# Mutating an antibody against a COQ10 START domain protein

Our target is the coenzyme Q-binding protein COQ10 START domain-containing protein from Actinokineospora.

Target sequence (residues unprefixed): MCHYSHTATAAVPADEVFAYLADVRHLPEFFPRMVSAEPVGEQPSGNREVAIETDVDGERVAAKAWVLVDPETRSLRWGADGPNDYHGCLQVTDIGAGECSIEVSLHTARTDDPDVQSGIEMTVAQLTQAVAAA

Starting antibody Fv (heavy chain H: and light chain L:, each numbered sequentially): VH: EVQLQESGAELMKPGASVKISCKATGYKFTNYYMEWIKQRPGHSLEWIGEIVTANGIAYYNEKVKGKVTFTADASSNTAYMQLSSLTSEDSAVYYCARKKVILDYWGQGTTLTVSS VL: DIELTQSPATLSVTPGDSVSLSCRASQSVVSYLHWYQQKSHESPRLLIKYAKTLVSGIPSRFSGSGSGTDFTLSINSVETEDFGVYFCQQSLSLLLTFGGGTKLDIK

A model of the two together, with the target as the first chain:
């Protein structure tokens, strides 16, 4: 399903990392071009439509995304409306000793964007720094 | 050290409005949400809502719609809760508590007494 | 809303006794359940996070267990400083909810 992926470890327990990542309002802290993320409706977390604002070449662009949160498996899935069917997966896995593994994957129906893999790697690096600081 | 300092106790008449403050020190104010919790004497803790301090967006418990308004002033590291149209049911201790993912630090509480 | 039911409401013990306090959720909160202690005239203090993780600085006589809907806070050999009220709280939902509390009293 996912075409691009990157994995890192964090010296933070899996439940703490997932709790931090599952609140969509933290997404701008570790997604490079995201300026804001706010849930639409009464449930700010969980399975929700999310209003996002991104910076594209110096211009602020508003969009909607869907986010699916599965606390039992510590997984997130998300996607945005658009012609390329972009969607992502994030998985937090307990690896013992108060540490976890974080994998981010992206799928697109249409891709020859050479920066997708480097974008994932940057996101995971920023995410790892953010959870260690939390 | 992280500290949340709430404003002092309030004695109010029914129908009035009151604004309770919570001043944060020892951390970056905009990195944490501020939560507000009510405790009536002999009762459990009741979550009133939260404000995202970075952008001022507030989320309220359905039970307090129209009663409560949250604001935050990042320049003074202070969050505020205003209660309107006070009744005796609003008599309680009101706590602020910060949250990134969990309520880890709490203010000392503000006692509000509403009596005629 | 996710309701949390704590039992017993009051527990009277002698220092040195070991006790268990129960918290039951109306639906699964997975492991996103936390325990607080509130002593008389004080604000709540976080003891246990994520069901089982002892917060730094909290004595090791405190421990937590459970997942899903059933959770337990245990205190081995209660000390006089432990008397007060204990609350569970869930954070699976943004709509945070607290249990009714268990008061730990001197017998």

Every structure and binding outcome here is a computer prediction, not a measurement.

## 1. Heavy-chain positions 33 and 50

There is reason to expect that H:Tyr33Glu with H:Glu50Gln makes binding much weaker than in the starting design, our first reference. H:Tyr33 hydrogen-bonds to Asp23 and Arg25 and rests against both and His26, while H:Glu50 forms a salt bridge with Arg25. We remove the ring and the bridge together, and the mutant cannot be placed reliably on the target.

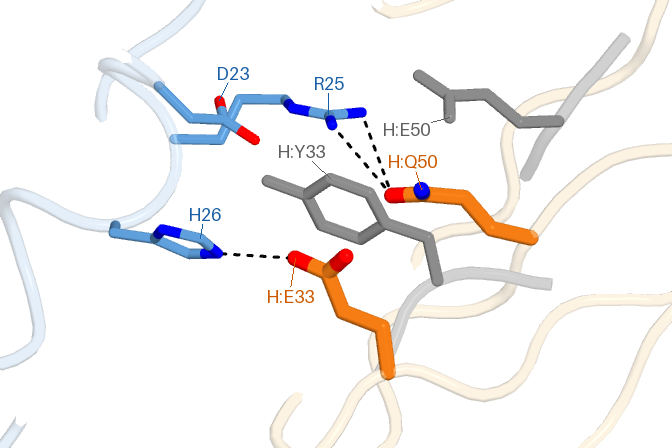
H:Tyr33Glu and H:Glu50Gln are shown with Asp23, Arg25 and His26, old side chains in gray, new ones in orange and target residues in blue. Here and below, any dashes link polar atoms that lie close in one sampled model; a bond that most other predictions lack is treated as absent in the text.

## 2. Heavy-chain 59, light-chain 50 and 92

What H:Tyr59Gln, L:Tyr50Asn and L:Leu92Met do, basically, is reduce predicted binding sharply. In the reference, H:Tyr59 lies against Arg25 and hydrogen-bonds to Glu38, L:Tyr50 covers Asp15, Glu16 and Ala19, and L:Leu92 meets Pro71. Losing two aromatic rings may be the problem, but the mutant's position is too uncertain to tell.

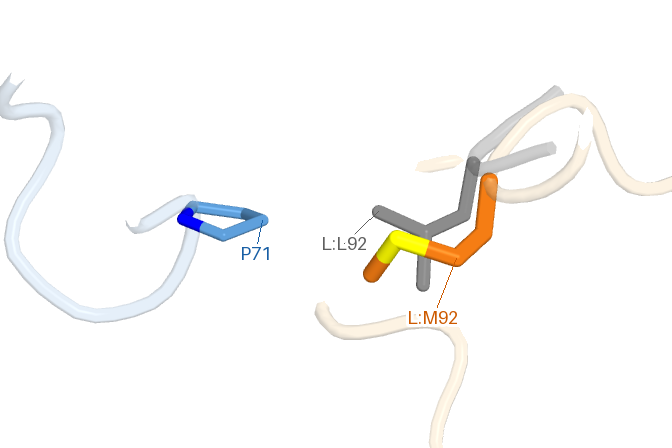
L:Leu92Met is shown with Pro71, the mutant laid onto the earlier design's pose.

## 3. Heavy-chain 101, light-chain 32

In the H:Val101Ile and L:Tyr32Pro mutant, the modelled bond with the target is far weaker than in the reference. The valine sits against Ala19 and Tyr20, the tyrosine against Asp15. No dependable complex emerges. Proline restricts the backbone and could distort CDR-L1, though we cannot separate that from the isoleucine's extra bulk.

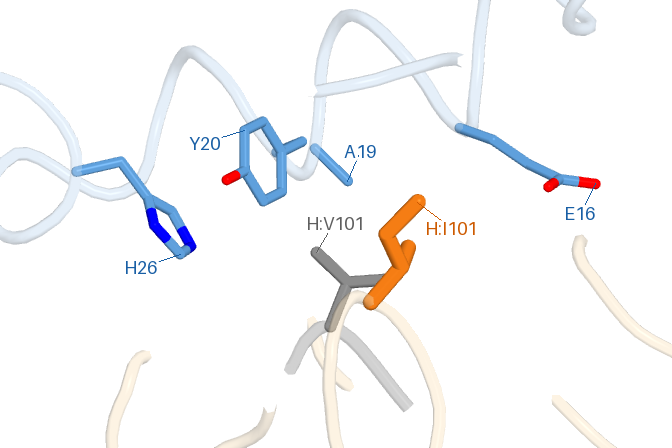
H:Val101Ile is shown with Glu16, Ala19, Tyr20 and His26.

## 4. Heavy-chain positions 33 and 57

There is reason to expect that H:Tyr33Phe with H:Ile57Lys makes binding stronger. Phenylalanine gives up the tyrosine's hydrogen bonds but keeps a ring against Arg25 and His26. Lysine preserves the isoleucine's contact with Glu38 and adds a salt bridge to it. That charge pairing is a plausible source of the gain, although neither mutation is tested alone. We carry both into the new reference.

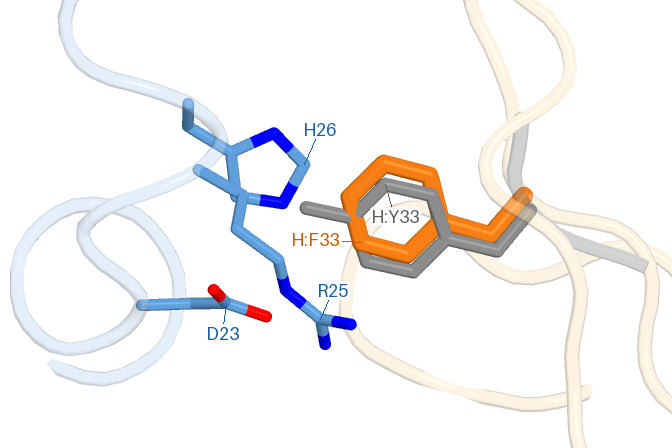
H:Tyr33Phe is shown with Asp23, Arg25 and His26.

## 5. Light-chain positions 32 and 49

What L:Tyr32Met and L:Lys49Asn do, basically, is cut predicted binding heavily. Methionine reaches Phe18 instead of the tyrosine's partner, Asp15. The shorter, neutral asparagine loses the framework lysine's salt bridge with Glu16 and finds no lasting replacement. Both hold points on this acidic patch go at once, so we keep the reference.

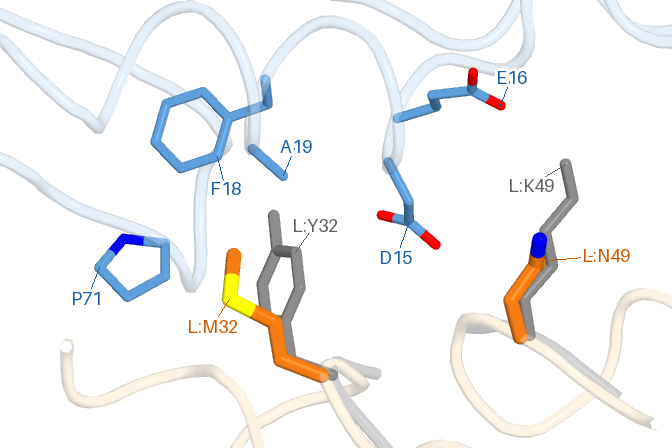
L:Tyr32Met and L:Lys49Asn are shown with Asp15, Glu16, Phe18, Ala19 and Pro71.

## 6. Heavy-chain positions 33, 54 and 57

In the H:Phe33Tyr, H:Ala54Asp and H:Lys57Val mutant, the predicted bond is much weaker than in the reference. Tyrosine restores the original ring beside Arg25 and His26, valine cannot form the Glu38 salt bridge, and aspartate adds charge where alanine had no regular partner. This makes CDR-H2 more negative, which may suit Glu38 poorly, but there is no trustworthy complex to check.

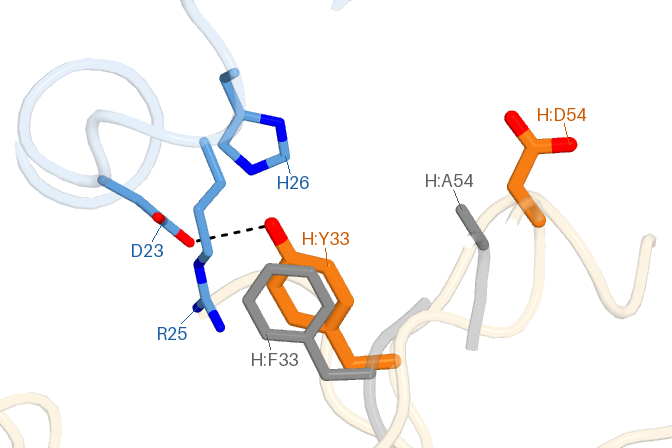
H:Phe33Tyr and H:Ala54Asp are shown with Asp23, Arg25 and His26.

## 7. Light-chain position 50

There is reason to expect that L:Tyr50Arg makes binding far weaker, and here a single mutation is responsible. Arginine still touches Asp15 and Glu16 and even forms a salt bridge with Glu16, but the Ala19 contact and L:Lys49's own bridge disappear. So one bridge merely replaces another, and a flexible chain probably covers this helix less well than a flat ring.

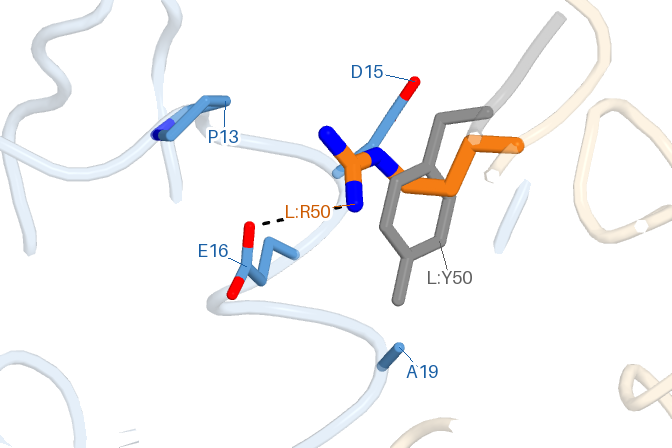
L:Tyr50Arg is shown with Pro13, Asp15, Glu16 and Ala19.

## 8. Heavy-chain 50, light-chain 94

What H:Glu50Gln and L:Leu94Met do, basically, is reduce predicted binding. Methionine settles against Arg25, where leucine only grazes it and Asp23. Glutamine, however, turns the Arg25 salt bridge into a hydrogen bond. The added packing apparently does not make up for the missing charge.

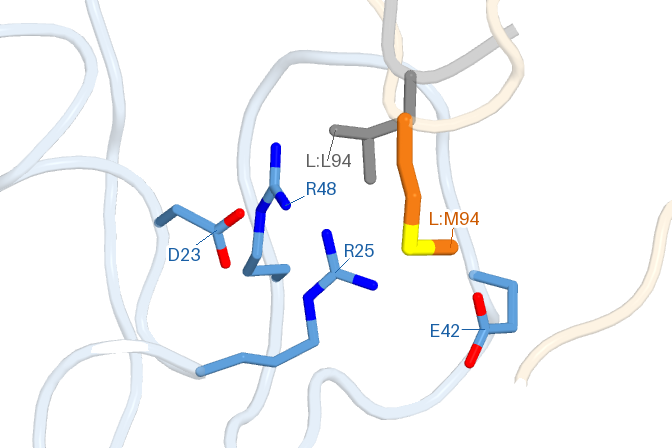
L:Leu94Met is shown with Asp23, Arg25, Glu42 and Arg48.

## 9. Heavy-chain positions 33 and 55

In the H:Phe33Val and H:Asn55Arg mutant, the computed bond is far weaker than in the reference. The asparagine only brushes Glu38, so arginine could in principle offer a charge partner. But valine lacks the broad face that phenylalanine presents to Arg25 and His26. The mutant has no reliable placement, and either mutation could be responsible.

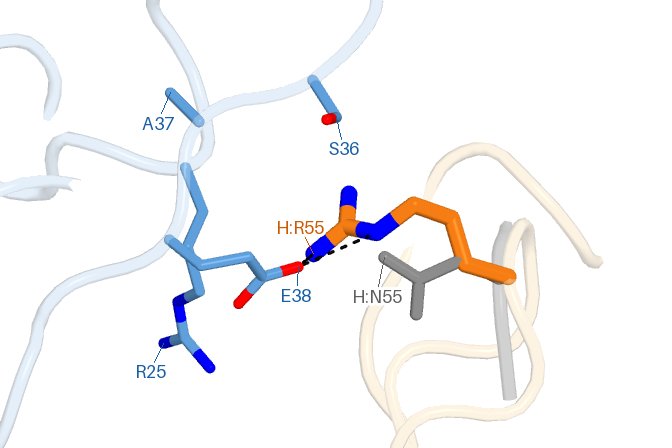
H:Asn55Arg is shown with Arg25, Ser36, Ala37 and Glu38.

## 10. Heavy-chain 50 and 101, light-chain 32

There is reason to expect that H:Glu50Asn, H:Val101Ile and L:Tyr32Asn together make binding weaker. Isoleucine adds Glu16 to the valine's contacts with Ala19 and Tyr20, and H:Lys57 picks up Ser36. Against that, H:Asn50 offers Arg25 only a hydrogen bond, and L:Asn32 leaves Asp15 and just skims Ala19. Again, a neutral residue opposite Arg25 accompanies a setback.

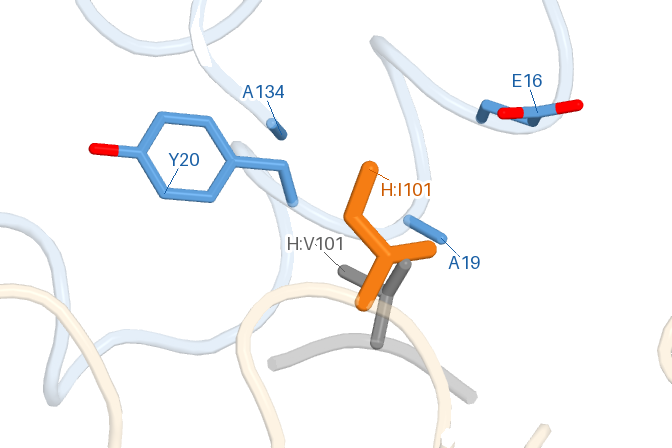
H:Val101Ile is shown with Glu16, Ala19, Tyr20 and Ala134.

## 11. Heavy-chain 31, light-chain 50

What H:Asn31Tyr and L:Tyr50Arg do, basically, is reduce predicted binding greatly. H:Tyr31 hardly reaches Glu29, just like the asparagine before it. L:Arg50 repeats what it does alone, losing Ala19 and taking Glu16 from L:Lys49, which is probably enough to account for the result.

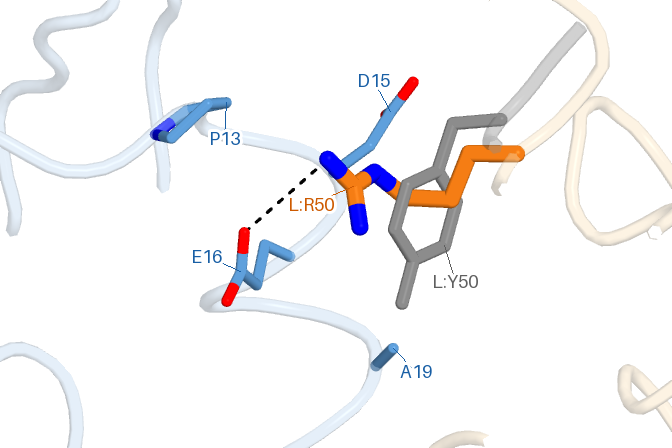
L:Tyr50Arg is shown with Pro13, Asp15, Glu16 and Ala19.

## 12. Heavy-chain 101, light-chain 31 and 92

In the H:Val101Ile, L:Ser31Thr and L:Leu92Phe mutant, the modelled bond is weaker than in the reference. Threonine keeps the hydrogen bond to Asp15, phenylalanine stays against Pro71, and isoleucine keeps Tyr20 while trading Ala19 for Glu16. Elsewhere, H:Lys57 loses its Glu38 salt bridge and L:Val30 loses Pro71. Three larger side chains may be nudging the antibody out of position.

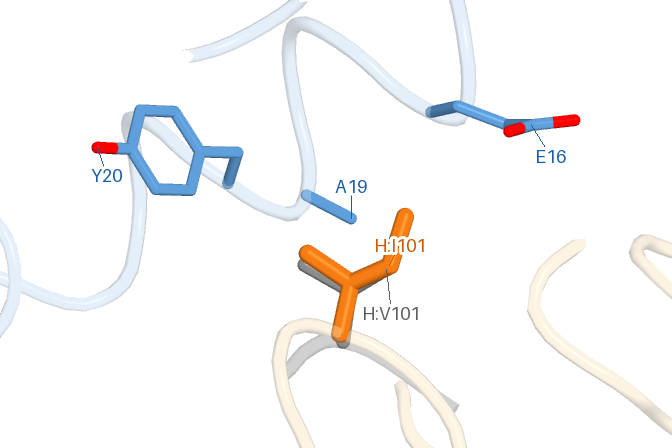
H:Val101Ile is shown with Glu16, Ala19 and Tyr20.

## 13. Heavy-chain 50, light-chain 91 and 93

There is reason to expect that H:Glu50Asp, L:Ser91Thr and L:Ser93Asp together make binding stronger. H:Asp50 keeps the Arg25 salt bridge on a shorter side chain. Neither serine has a consistent target contact; L:Thr91 has none either, and L:Asp93 lightly touches Ser45 and Arg48.

Meanwhile, L:Ser28 gains a hydrogen bond to Glu72 and L:Leu94 settles against Asp23. L:Lys49 loses its Glu16 bridge, which therefore seems dispensable. We cannot credit any one mutation, and all three enter the reference.

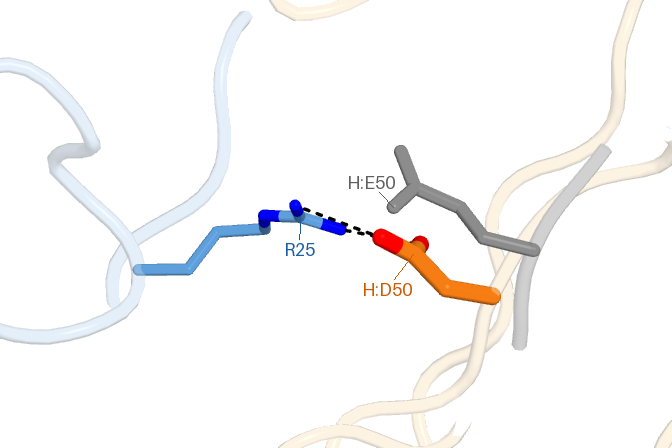
H:Glu50Asp is shown with Arg25.

## 14. Heavy-chain 52 and 99, light-chain 32

What H:Val52Asp, H:Lys99Gln and L:Tyr32Met do, basically, is lower predicted binding a great deal. Glutamine removes a positive charge near Arg25, but aspartate loses the valine's contact with that arginine. Methionine keeps Ala19 and gains Phe18, while giving up the tyrosine's packing and hydrogen bond with Asp15.

H:Tyr32 also loses Ala134. H:Lys100 gains it, L:Tyr50 regains Ala19 and the L:Lys49 bridge returns, yet these apparently do not compensate.

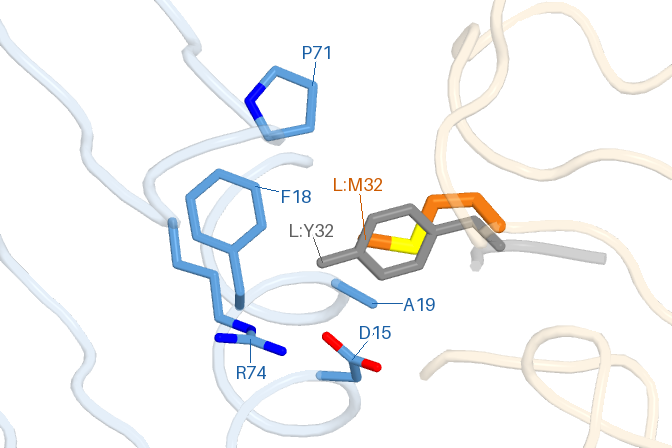
L:Tyr32Met is shown with Asp15, Phe18, Ala19, Pro71 and Arg74.

## 15. Heavy-chain position 101

In the H:Val101Thr mutant, the predicted bond is stronger than in the reference. Threonine has nearly valine's shape, with a hydroxyl replacing one methyl, and it touches the same Ala19 and Tyr20. Those contacts do not explain the gain. It may come from the target's C-terminal end, where H:Asn31 now meets Ala134 and H:Lys100 meets Val131. This mutant becomes the reference.

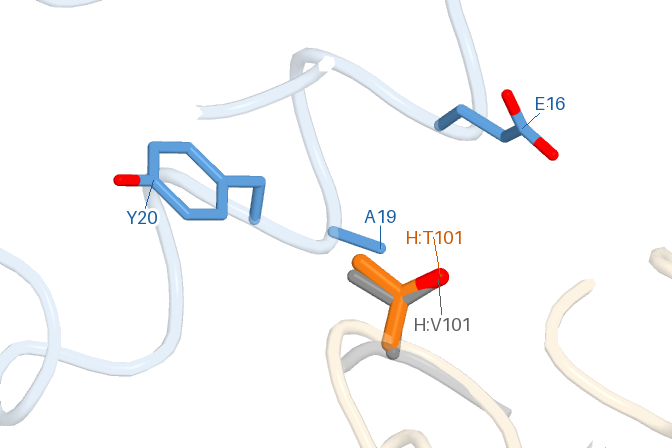
H:Val101Thr is shown with Glu16, Ala19 and Tyr20.

## 16. Heavy-chain positions 32 and 100

There is reason to expect that H:Tyr32Phe with H:Lys100Ile makes binding much weaker. Isoleucine retains the Tyr20 contact and the backbone hydrogen bond to His26, and trades Val131 for Ala134. But it has no amino group to hydrogen-bond with the backbone of Ala130 and Ala133. Phenylalanine loses the tyrosine's contact with Ala134, and H:Asn31 lets go of that residue too. The target's C-terminal end seems to need polar partners.

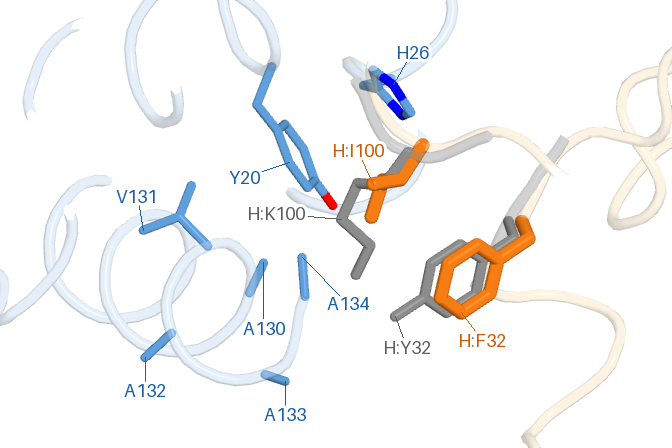
H:Lys100Ile and H:Tyr32Phe are shown with Tyr20, His26 and Ala130 through Ala134.

## 17. Heavy-chain 33, light-chain 92

What H:Phe33Val and L:Leu92Trp do, basically, is reduce predicted binding severely. We take the ring away from Arg25 and His26 and put a much bulkier residue where leucine meets Pro71. As with every mutant lacking an aromatic H:33, the complex cannot be modelled with confidence, so the reference stands.

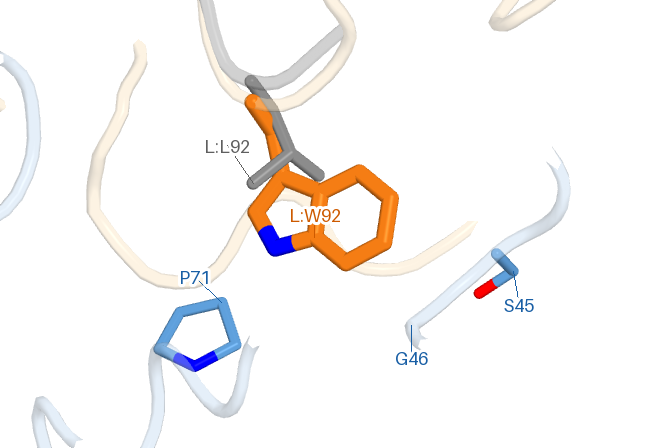
L:Leu92Trp is shown with Ser45, Gly46 and Pro71.

## What this target wants

The best design is mutant 15, carrying H:Tyr33Phe, H:Glu50Asp, H:Ile57Lys, H:Val101Thr, L:Ser91Thr and L:Ser93Asp. Its interface is modelled with confidence, and it is predicted to bind far better than the starting antibody.

Final sequences: VH: EVQLQESGAELMKPGASVKISCKATGYKFTNYFMEWIKQRPGHSLEWIGDIVTANGKAYYNEKVKGKVTFTADASSNTAYMQLSSLTSEDSAVYYCARKKTILDYWGQGTTLTVSS VL: DIELTQSPATLSVTPGDSVSLSCRASQSVVSYLHWYQQKSHESPRLLIKYAKTLVSGIPSRFSGSGSGTDFTLSINSVETEDFGVYFCQQTLDLLLTFGGGTKLDIK

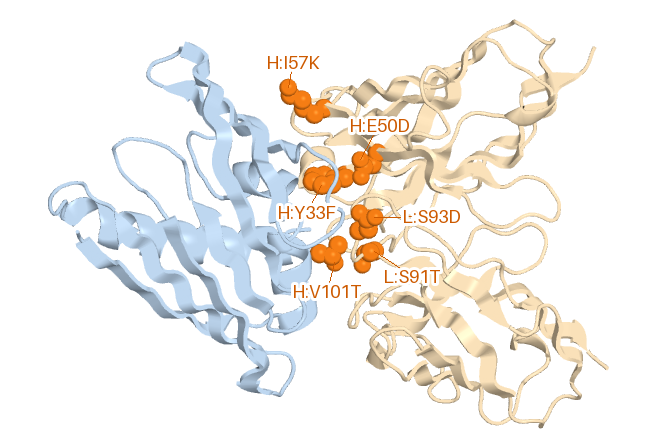
The whole final complex is shown with the target in pale blue, the antibody in pale orange and the side chains that differ from the start as orange spheres.

Around Arg25, the predictions favor an aromatic ring at H:33, a negative charge at H:50 and valine at H:52, with lysine at H:57 to pair with Glu38. Along the helix from Asp15 to Tyr20, they favor tyrosines at L:32 and L:50 and a compact threonine at H:101. At the target's C-terminal end, they favor H:Lys100 and H:Asn31 for backbone hydrogen bonds, with H:Tyr32 alongside. Against Pro71, they favor keeping the modest hydrophobic side chains of L:Val30 and L:Leu92.

They disfavor losing those rings, neutralizing H:50, removing the charge at H:100, or enlarging H:101 or L:92. Most of that evidence comes from combined mutations, so the firmest lessons are the two isolated ones: the predictions prefer threonine to valine at H:101, and tyrosine to arginine at L:50, even beside an acidic patch.